# Shaping a minibinder for ATP synthase subunit delta

The target is ATP synthase subunit delta from Bacteroidota, possibly a single domain of it.

Target sequence: MDFTIISQRYAKALFELALEMKILDRVNQDMLLVQSVTVENPEFKRLLASPIIPPGKKSQIIKGIFEKHLERLSFRFLQLVVKKEREAYLQNIAESFISMYKKFNNILPVKLTTAQPIDDEIRREMLILLKDATHKKIELEEKVEENLIGGFVLNLDDSQYDASLRKKISRLQKAFESNLYVKGF

Starting binder: MRRRRLSRRERLRERIRRYFRLARRFFEILEEDVEEEADGEDLEEAIQEEAEDVGEFMYDILF

Folding the sequences together gives this model.
Amino acid sequence: MDFTIISQRYAKALFELALEMKILDRVNQDMLLVQSVTVENPEFKRLLASPIIPPGKKSQIIKGIFEKHLERLSFRFLQLVVKKEREAYLQNIAESFISMYKKFNNILPVKLTTAQPIDDEIRREMLILLKDATHKKIELEEKVEENLIGGFVLNLDDSQYDASLRKKISRLQKAFESNLYVKGF
Amino acid sequence: MRRRRLSRRERLRERIRRYFRLARRFFEILEEDVEEEADGEDLEEAIQEEAEDVGEFMYDILF
Repeated sequence: MDFTIISQRYAKALFELALEMKILDRVNQDMLLVQSVTVENPEFKRLLASPIIPPGKKSQIIKGIFEKHLERLSFRFLQLVVKKEREAYLQNIAESFISMYKKFNNILPVKLTTAQPIDDEIRREMLILLKDATHKKIELEEKVEENLIGGFVLNLDDSQYDASLRKKISRLQKAFESNLYVKGF
Repeated sequence: MRRRRLSRRERLRERIRRYFRLARRFFEILEEDVEEEADGEDLEEAIQEEAEDVGEFMYDILF
């Protein structure tokens, strides 16, 4: 079936447990590490997806990589994932957890694309305007595309936003065009 | 804020209640995966195995 749903269930189970144990922030750090390892090491991801490698060996490899770096809950959860034969979804599980964490903490990922790099003053003003318009903590990712027409582009991580937020973003875009006075940031 | 020191017996009872509450919730979240994968005739065995795996996991975390 849809491995996205399975990954969300595992992530939700971990999320609720981490929240109950009052270690949500630490477990999120652990999931960021898990994500980075799976993303940066394609051979590890292929190993997890292999039907030939025994579950016991996958568990030993995960222990060698992670046991000393993760909170006990996070480490035992990875071992459970392998025991339940869901290790191929490990990256997706970590990503789903991180998304839940951002939503829970009112964090809005925003991508700003400009024709030129913005300076620190413009960045600070942008963050203030974004926070005031959305009432969320802004996680800003900056990208430069020198061929950009029209000054700048604001994109949300679209997986989690609603129509009310879309309206607020649209008003912010309009305000930037008329009030920020700095074309192209 | 009122604070009362729990006896050793009361602390053990609280850990046991917490264990079962958390294990049940964790199992409930994952239960749909078991039902989707198991054939009807193997469903009860799959549910039992899932409960044992979750129980062992939760014990390792809380004890």

All structures and binding outcomes here are computed predictions of the interface and its quality, with no experiment behind them.

## The binder's loop and the surface around target Leu17

What happens when Asp39Gly removes a side chain from the binder's loop? The mutation is predicted to be neutral. Neither aspartate nor glycine keeps a steady contact with the target, which may be why losing the charge and loosening the backbone matter so little. The starting design remains the best so far.

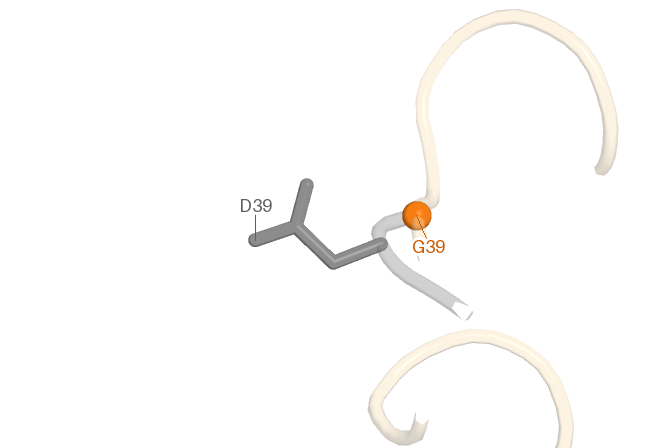
Asp39Gly, with no target residue near enough to draw; close-ups show the old side chain in gray, the new one in orange and target residues in blue. In every panel, a dashed line is a polar contact in that particular model; a bond that most other predictions lack is treated as absent in the text.

How does the binder respond to Phe26Tyr, which adds a hydroxyl to a ring in helix 1? Predicted affinity falls sharply. Phe26 rests against the target's Ala13, Leu17, Phe77 and Leu80, an entirely nonpolar patch, and the tyrosine variant cannot be placed on the target with confidence. The hydroxyl probably finds neither room nor a hydrogen-bond partner there, so phenylalanine stays.

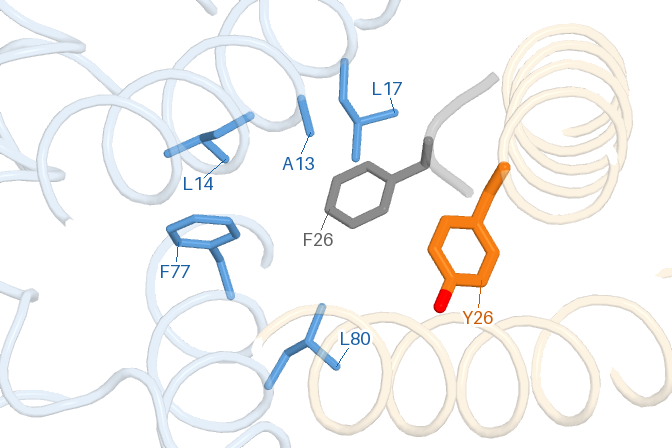
Phe26Tyr laid onto the earlier design's pose, with target Ala13, Leu14, Leu17, Phe77 and Leu80.

What does Met58Phe, in helix 2, do to the design? It is predicted to diminish binding and is dropped. The binder's methionine lies against target Leu17, while the variant has no reliable bound arrangement. Both side chains are hydrophobic, so the likely difficulty is shape: a rigid ring cannot bend into place as methionine can.

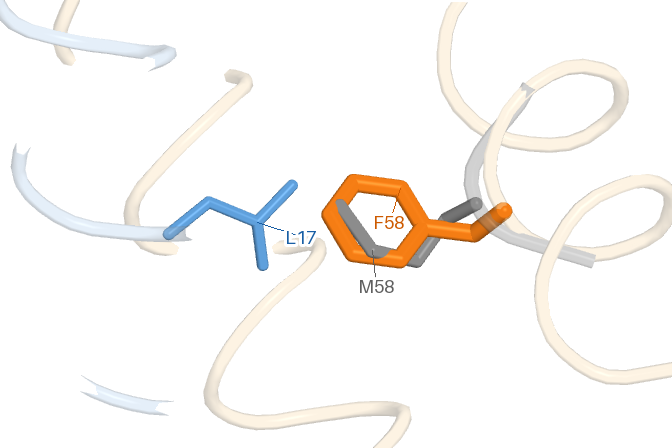
Met58Phe beside target Leu17.

Does Phe20Tyr, another added hydroxyl in helix 1, make a difference? This variant is predicted to bind better and becomes the best design so far. Neither ring makes a lasting contact with the target, so the contacts do not explain the gain. The same chemical swap can evidently have opposite effects at different places on one helix.

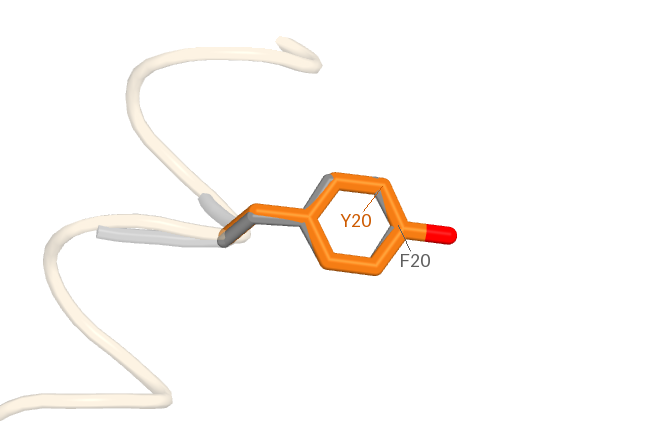
Phe20Tyr, with no target residue close enough to show.

## Along the binder's second helix

With Tyr20 carried forward, what comes of Leu62Phe near the binder's C-terminus? Predicted affinity is lower, and leucine is retained. Leu62 has no steady partner, whereas phenylalanine grazes target Leu17 and Met21. Hydrogen bonds also appear from binder Arg18 to the backbone of target Glu20, and from the backbone of binder Ile61 to target Arg72. These additions leave the decline unexplained, a reminder that extra contacts need not improve a design.

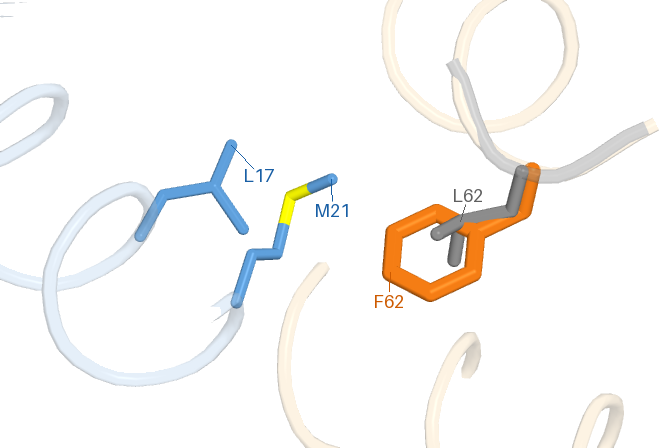
Leu62Phe with target Leu17 and Met21.

How does Met58Leu, an exchange of similarly sized hydrophobic residues, turn out? It is predicted to be strongly deleterious. Leucine still packs against target Leu17, but elsewhere binder Ile29 loses its contact with target Glu16. Since both a ring and a branched chain fare worse at position 58, methionine's slender, flexible shape may be what lets the binder's helices seat properly. Met58 stays.

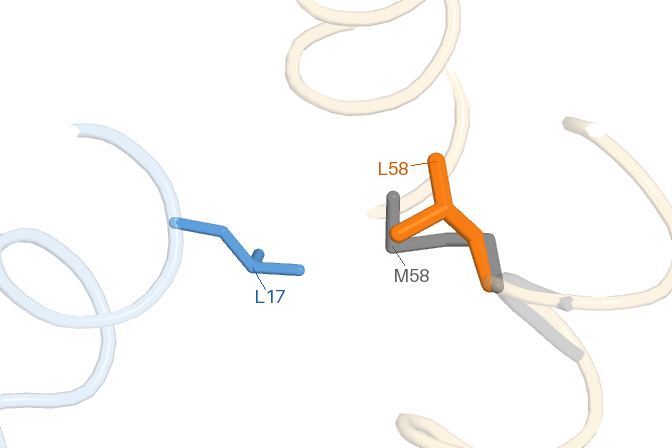
Met58Leu next to target Leu17.

What about Ile47Leu, which moves a side-chain branch in helix 2? Predicted affinity rises, and this variant is now the best design so far. Position 47 has no persistent contact with the target before or after. Leucine generally suits a helix better than isoleucine does, so a steadier binder fold is one possible reason, though the contacts cannot confirm it.

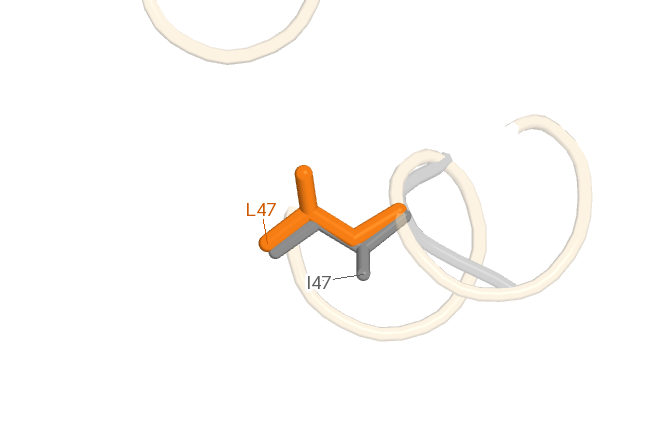
Ile47Leu, with no target residue within drawing distance.

Does Leu62Phe behave differently in a binder carrying both Tyr20 and Leu47? It is again predicted to bind worse and is set aside. Here leucine just brushes target Met21, and phenylalanine turns that into full packing, while binder Arg18 again gains a hydrogen bond to the backbone of target Glu20. The repeated result suggests that the bulky ring has a cost that these contacts do not reveal.

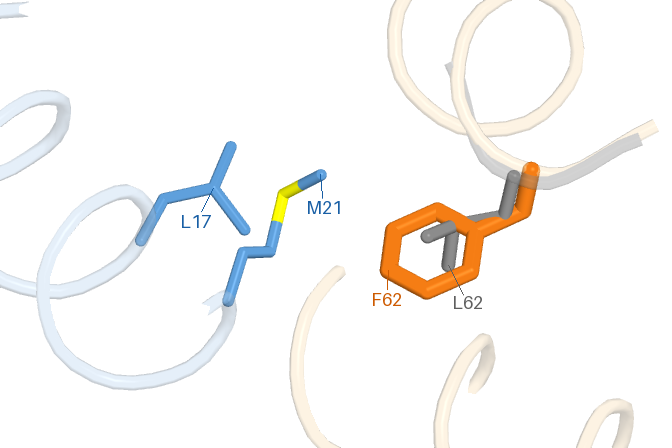
Leu62Phe, shown with the target's Leu17 and Met21.

What follows from reversing a charge in helix 2 with Glu49Arg? Predicted affinity is about the same, so Glu49 is kept. Either side chain makes only glancing contact with target Lys84. Replacing an acid with a base beside a lysine could turn attraction into repulsion, but this position seems too peripheral for its charge to count.

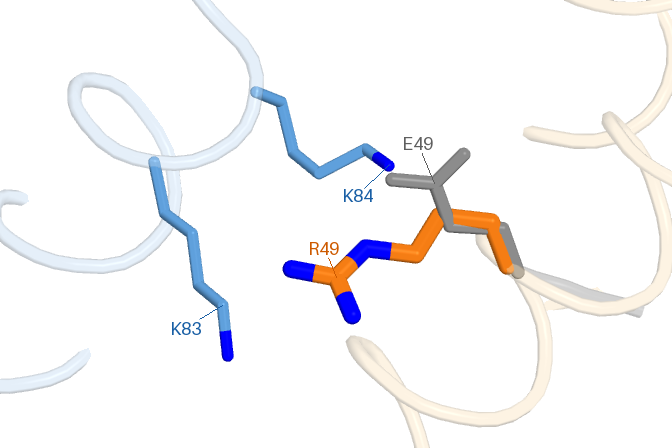
Glu49Arg near target Lys83 and Lys84.

## Facing the target's N-terminal helix

And what of a charge reversal in helix 1, Asp33Lys? This one is predicted to diminish binding greatly and is discarded. The binder's Asp33 sits against target Ile6 and forms a salt bridge with target Arg9; with lysine, no dependable pose emerges. A plausible reading is that the mutation both removes the bridge and puts a positive charge beside the arginine, though this variant alone cannot separate the two effects.

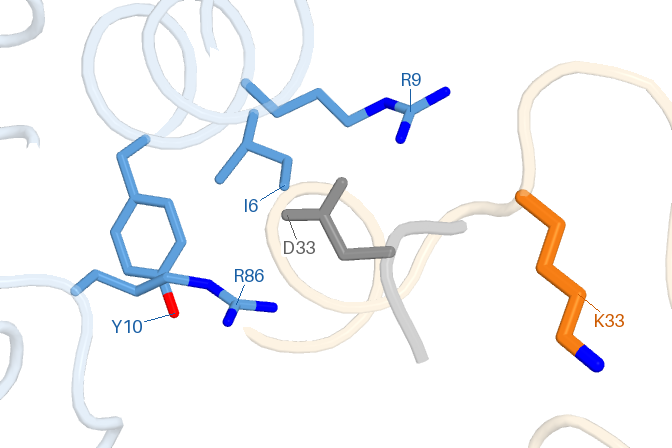
Asp33Lys overlaid on the earlier design's pose, with target Ile6, Arg9, Tyr10 and Arg86.

How does the design fare when Arg25Phe trades a charge for a ring in helix 1? Predicted affinity is much lower. Binder Arg25 forms a salt bridge with target Glu16 while lying near the like charge of target Lys12. Phenylalanine removes that repulsion and leans on Glu16, but cannot pair with its charge. The bridge appears to be worth more than the relief, and arginine remains.

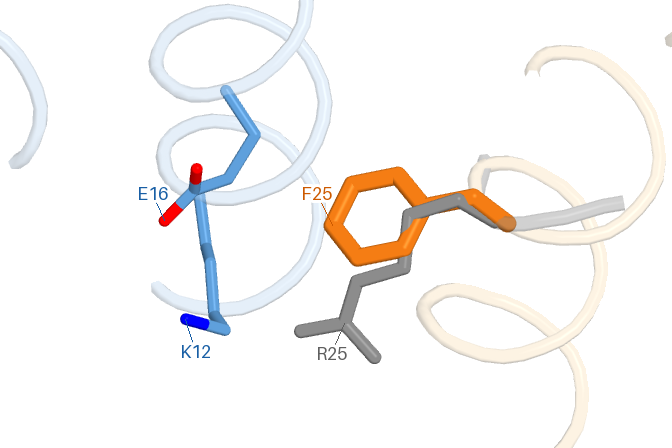
Arg25Phe with target Lys12 and Glu16.

What is the effect of placing an acid in helix 1 through Leu30Glu? The variant is predicted to bind far worse and is not kept. Binder Leu30 nestles against the target's Arg9, Tyr10 and Ala13, and with glutamate the binder's placement becomes uncertain. Although Arg9 might look like a partner for an acid, leucine probably covers the nonpolar parts of these residues, where burying a charge would be costly.

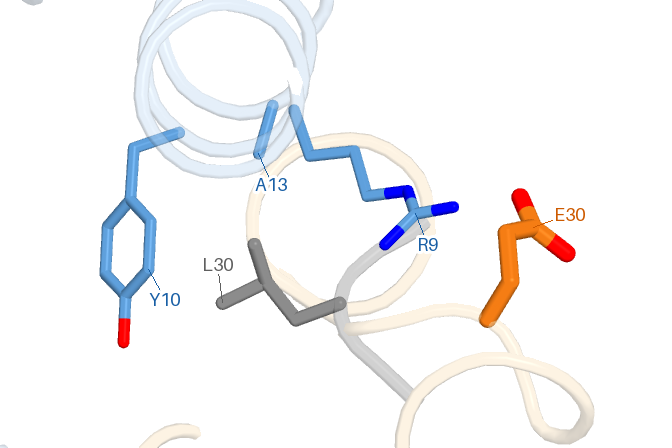
Leu30Glu superimposed on the earlier design's pose, with target Arg9, Tyr10 and Ala13.

## Beside the target helix bearing Arg72 and Leu80

Does it matter if Ile61Val trims a carbon from a side chain in helix 2? The change is predicted to be neutral. Binder Ile61 contacts the target's Met21, Arg72, Leu73 and Arg76. Valine keeps all but the packing against Arg72, and binder Leu62 now settles onto Met21, perhaps making up the difference. With no clear gain, isoleucine stays.

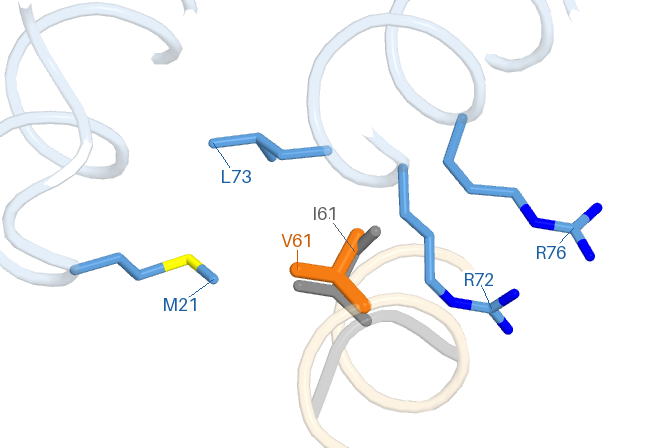
Ile61Val among target Met21, Arg72, Leu73 and Arg76.

What happens when Phe26Asn puts a small amide in helix 1? Predicted affinity falls steeply. The binder gives up the ring that covers target Ala13, Leu17, Phe77 and Leu80, and no trustworthy complex is found. Asparagine is smaller than phenylalanine and tyrosine is larger, but both bring polar groups, which suggests that this patch needs a well-fitted, fully nonpolar side chain. Phe26 is retained.

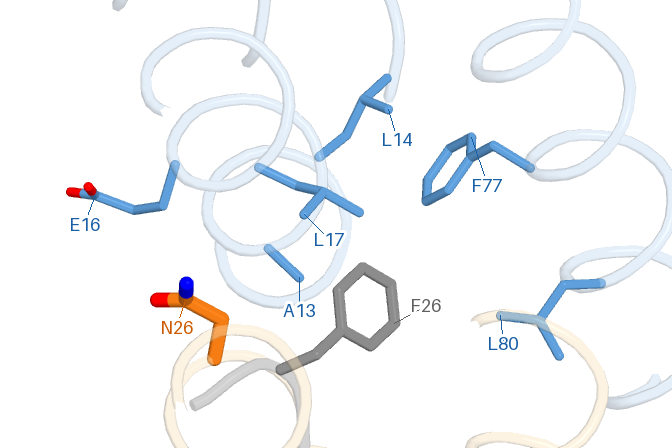
Phe26Asn with target Ala13, Leu14, Glu16, Leu17, Phe77 and Leu80.

## Across the target from Met1 to Met21

How does Asp33Ile, a branched hydrophobic residue in place of an acid, affect the binder? It is predicted to boost binding, and it joins Tyr20 and Leu47 in the best design so far. Aspartate offers contact with target Ile6 and a salt bridge to Arg9, whereas isoleucine packs across the target's Met1, Ile6, Arg9 and Tyr10. Binder Glu36 also loses its bridge to Arg9 and comes to lie against Met1.

Broader nonpolar packing seems to outweigh the lost charge pairs. This also sheds light on Asp33Lys: since the bridge can be spared, lysine's trouble more likely lies in its own positive charge.

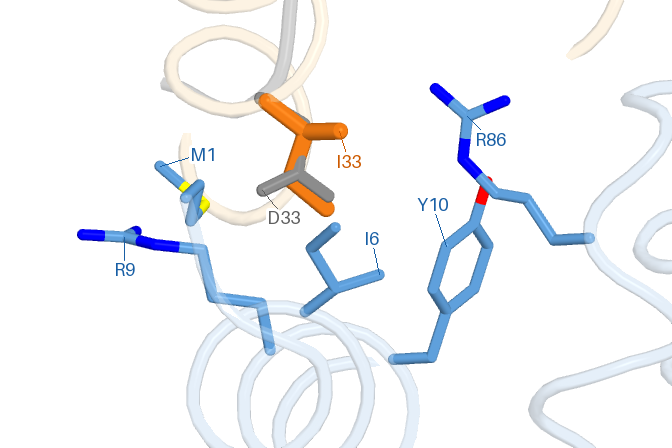
Asp33Ile with target Met1, Ile6, Arg9, Tyr10 and Arg86.

What results from shortening a helix 1 side chain with Leu22Ala? The mutation is predicted to be highly deleterious, so Leu22 stays. Leucine presses against target Leu17 and Glu20, while alanine scarcely reaches Leu17. Alanine suits helices well, so the loss probably comes from leaving this part of the target uncovered.

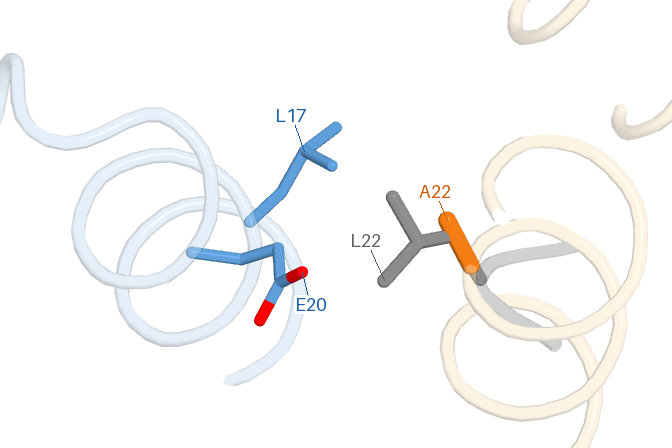
Leu22Ala beside target Leu17 and Glu20.

Now that the binder carries Ile33, what does Ile61Val do? Predicted affinity is again essentially unchanged, and Ile61 is kept. This time valine holds on to target Leu73 and Arg76 but gives up packing against both Met21 and Arg72. Taken together, the valine variants suggest that the extra reach of isoleucine contributes little.

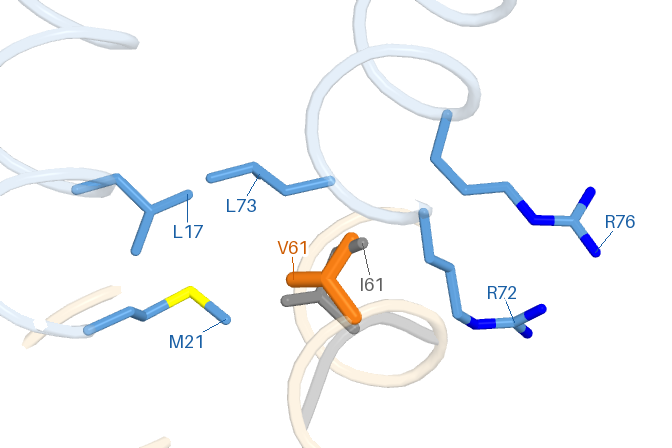
Ile61Val with target Leu17, Met21, Arg72, Leu73 and Arg76.

How does Ile29Asp, an acid in place of a branched hydrophobic residue in helix 1, play out? Predicted affinity falls, and the mutation is left behind. Binder Ile29 lies across the target's Arg9, Lys12, Ala13 and Glu16, with a backbone hydrogen bond to Arg9. Aspartate keeps the Ala13 contact and forms a salt bridge with Lys12, but sits near the like charge of Glu16.

Its neighbors change too: binder Arg25 loses its bridge to target Glu16 and its closeness to Lys12, and binder Leu30 comes off target Ala13. The new charge pair apparently cannot repay the lost packing and the added repulsion.

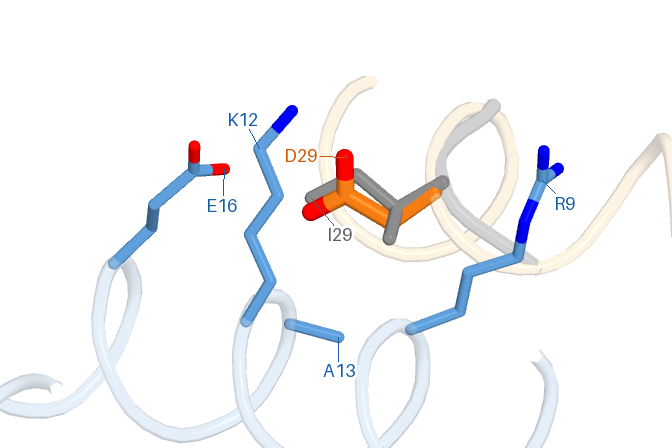
Ile29Asp with target Arg9, Lys12, Ala13 and Glu16.

## The interface as a whole

The best design overall carries Phe20Tyr, Asp33Ile and Ile47Leu. It is predicted to bind far better than the starting design, and its interface is modelled with confidence.

Final binder: MRRRRLSRRERLRERIRRYYRLARRFFEILEEIVEEEADGEDLEEALQEEAEDVGEFMYDILF

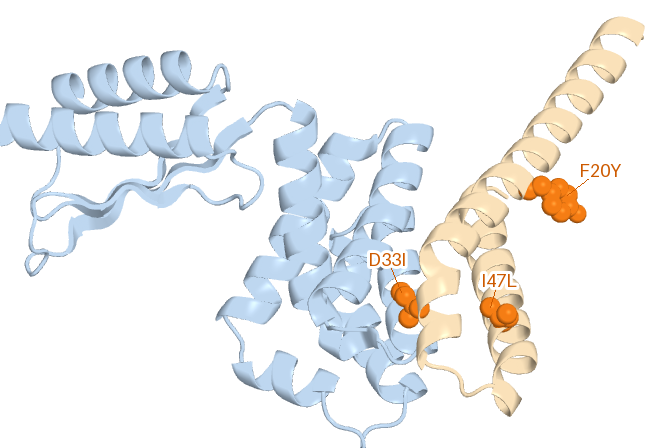
The final complex, with the target in pale blue, the binder in pale orange and the side chains changed by Phe20Tyr, Asp33Ile and Ile47Leu as orange spheres.

The predictions favor a continuous nonpolar face on the binder's first helix. Phe26 covers the target patch of Ala13, Leu17, Phe77 and Leu80, Leu22 supplies the length to reach Leu17, and Ile29, Leu30 and Ile33 extend the packing toward the target's N-terminus. On the second helix, position 58 favors flexible methionine, while position 61 accepts isoleucine or valine. Binder Phe57 also packs broadly, though no variant tests it. Away from the interface, Tyr20 and Leu47 are preferred for reasons the contacts do not show.

Complementary charges border this face. Binder Arg25 pairs with target Glu16 and does much better than phenylalanine. The other modelled pairs are untested: binder Arg18 and Arg21 with target Glu20, binder Glu32 with target Arg9, binder Glu37 with target Arg86, and binder Glu50, Asp53 and Glu56 with the target's patch of Lys83 and Lys84.

The predictions argue against polar groups at binder position 26, acids at 29 or 30, lysine at 33, a very short side chain at 22, leucine or phenylalanine at 58, and phenylalanine at 62. Even beside the target's charged Arg9 and Lys12, they favor well-fitted hydrophobic side chains at 29, 30 and 33 over acids that might form salt bridges.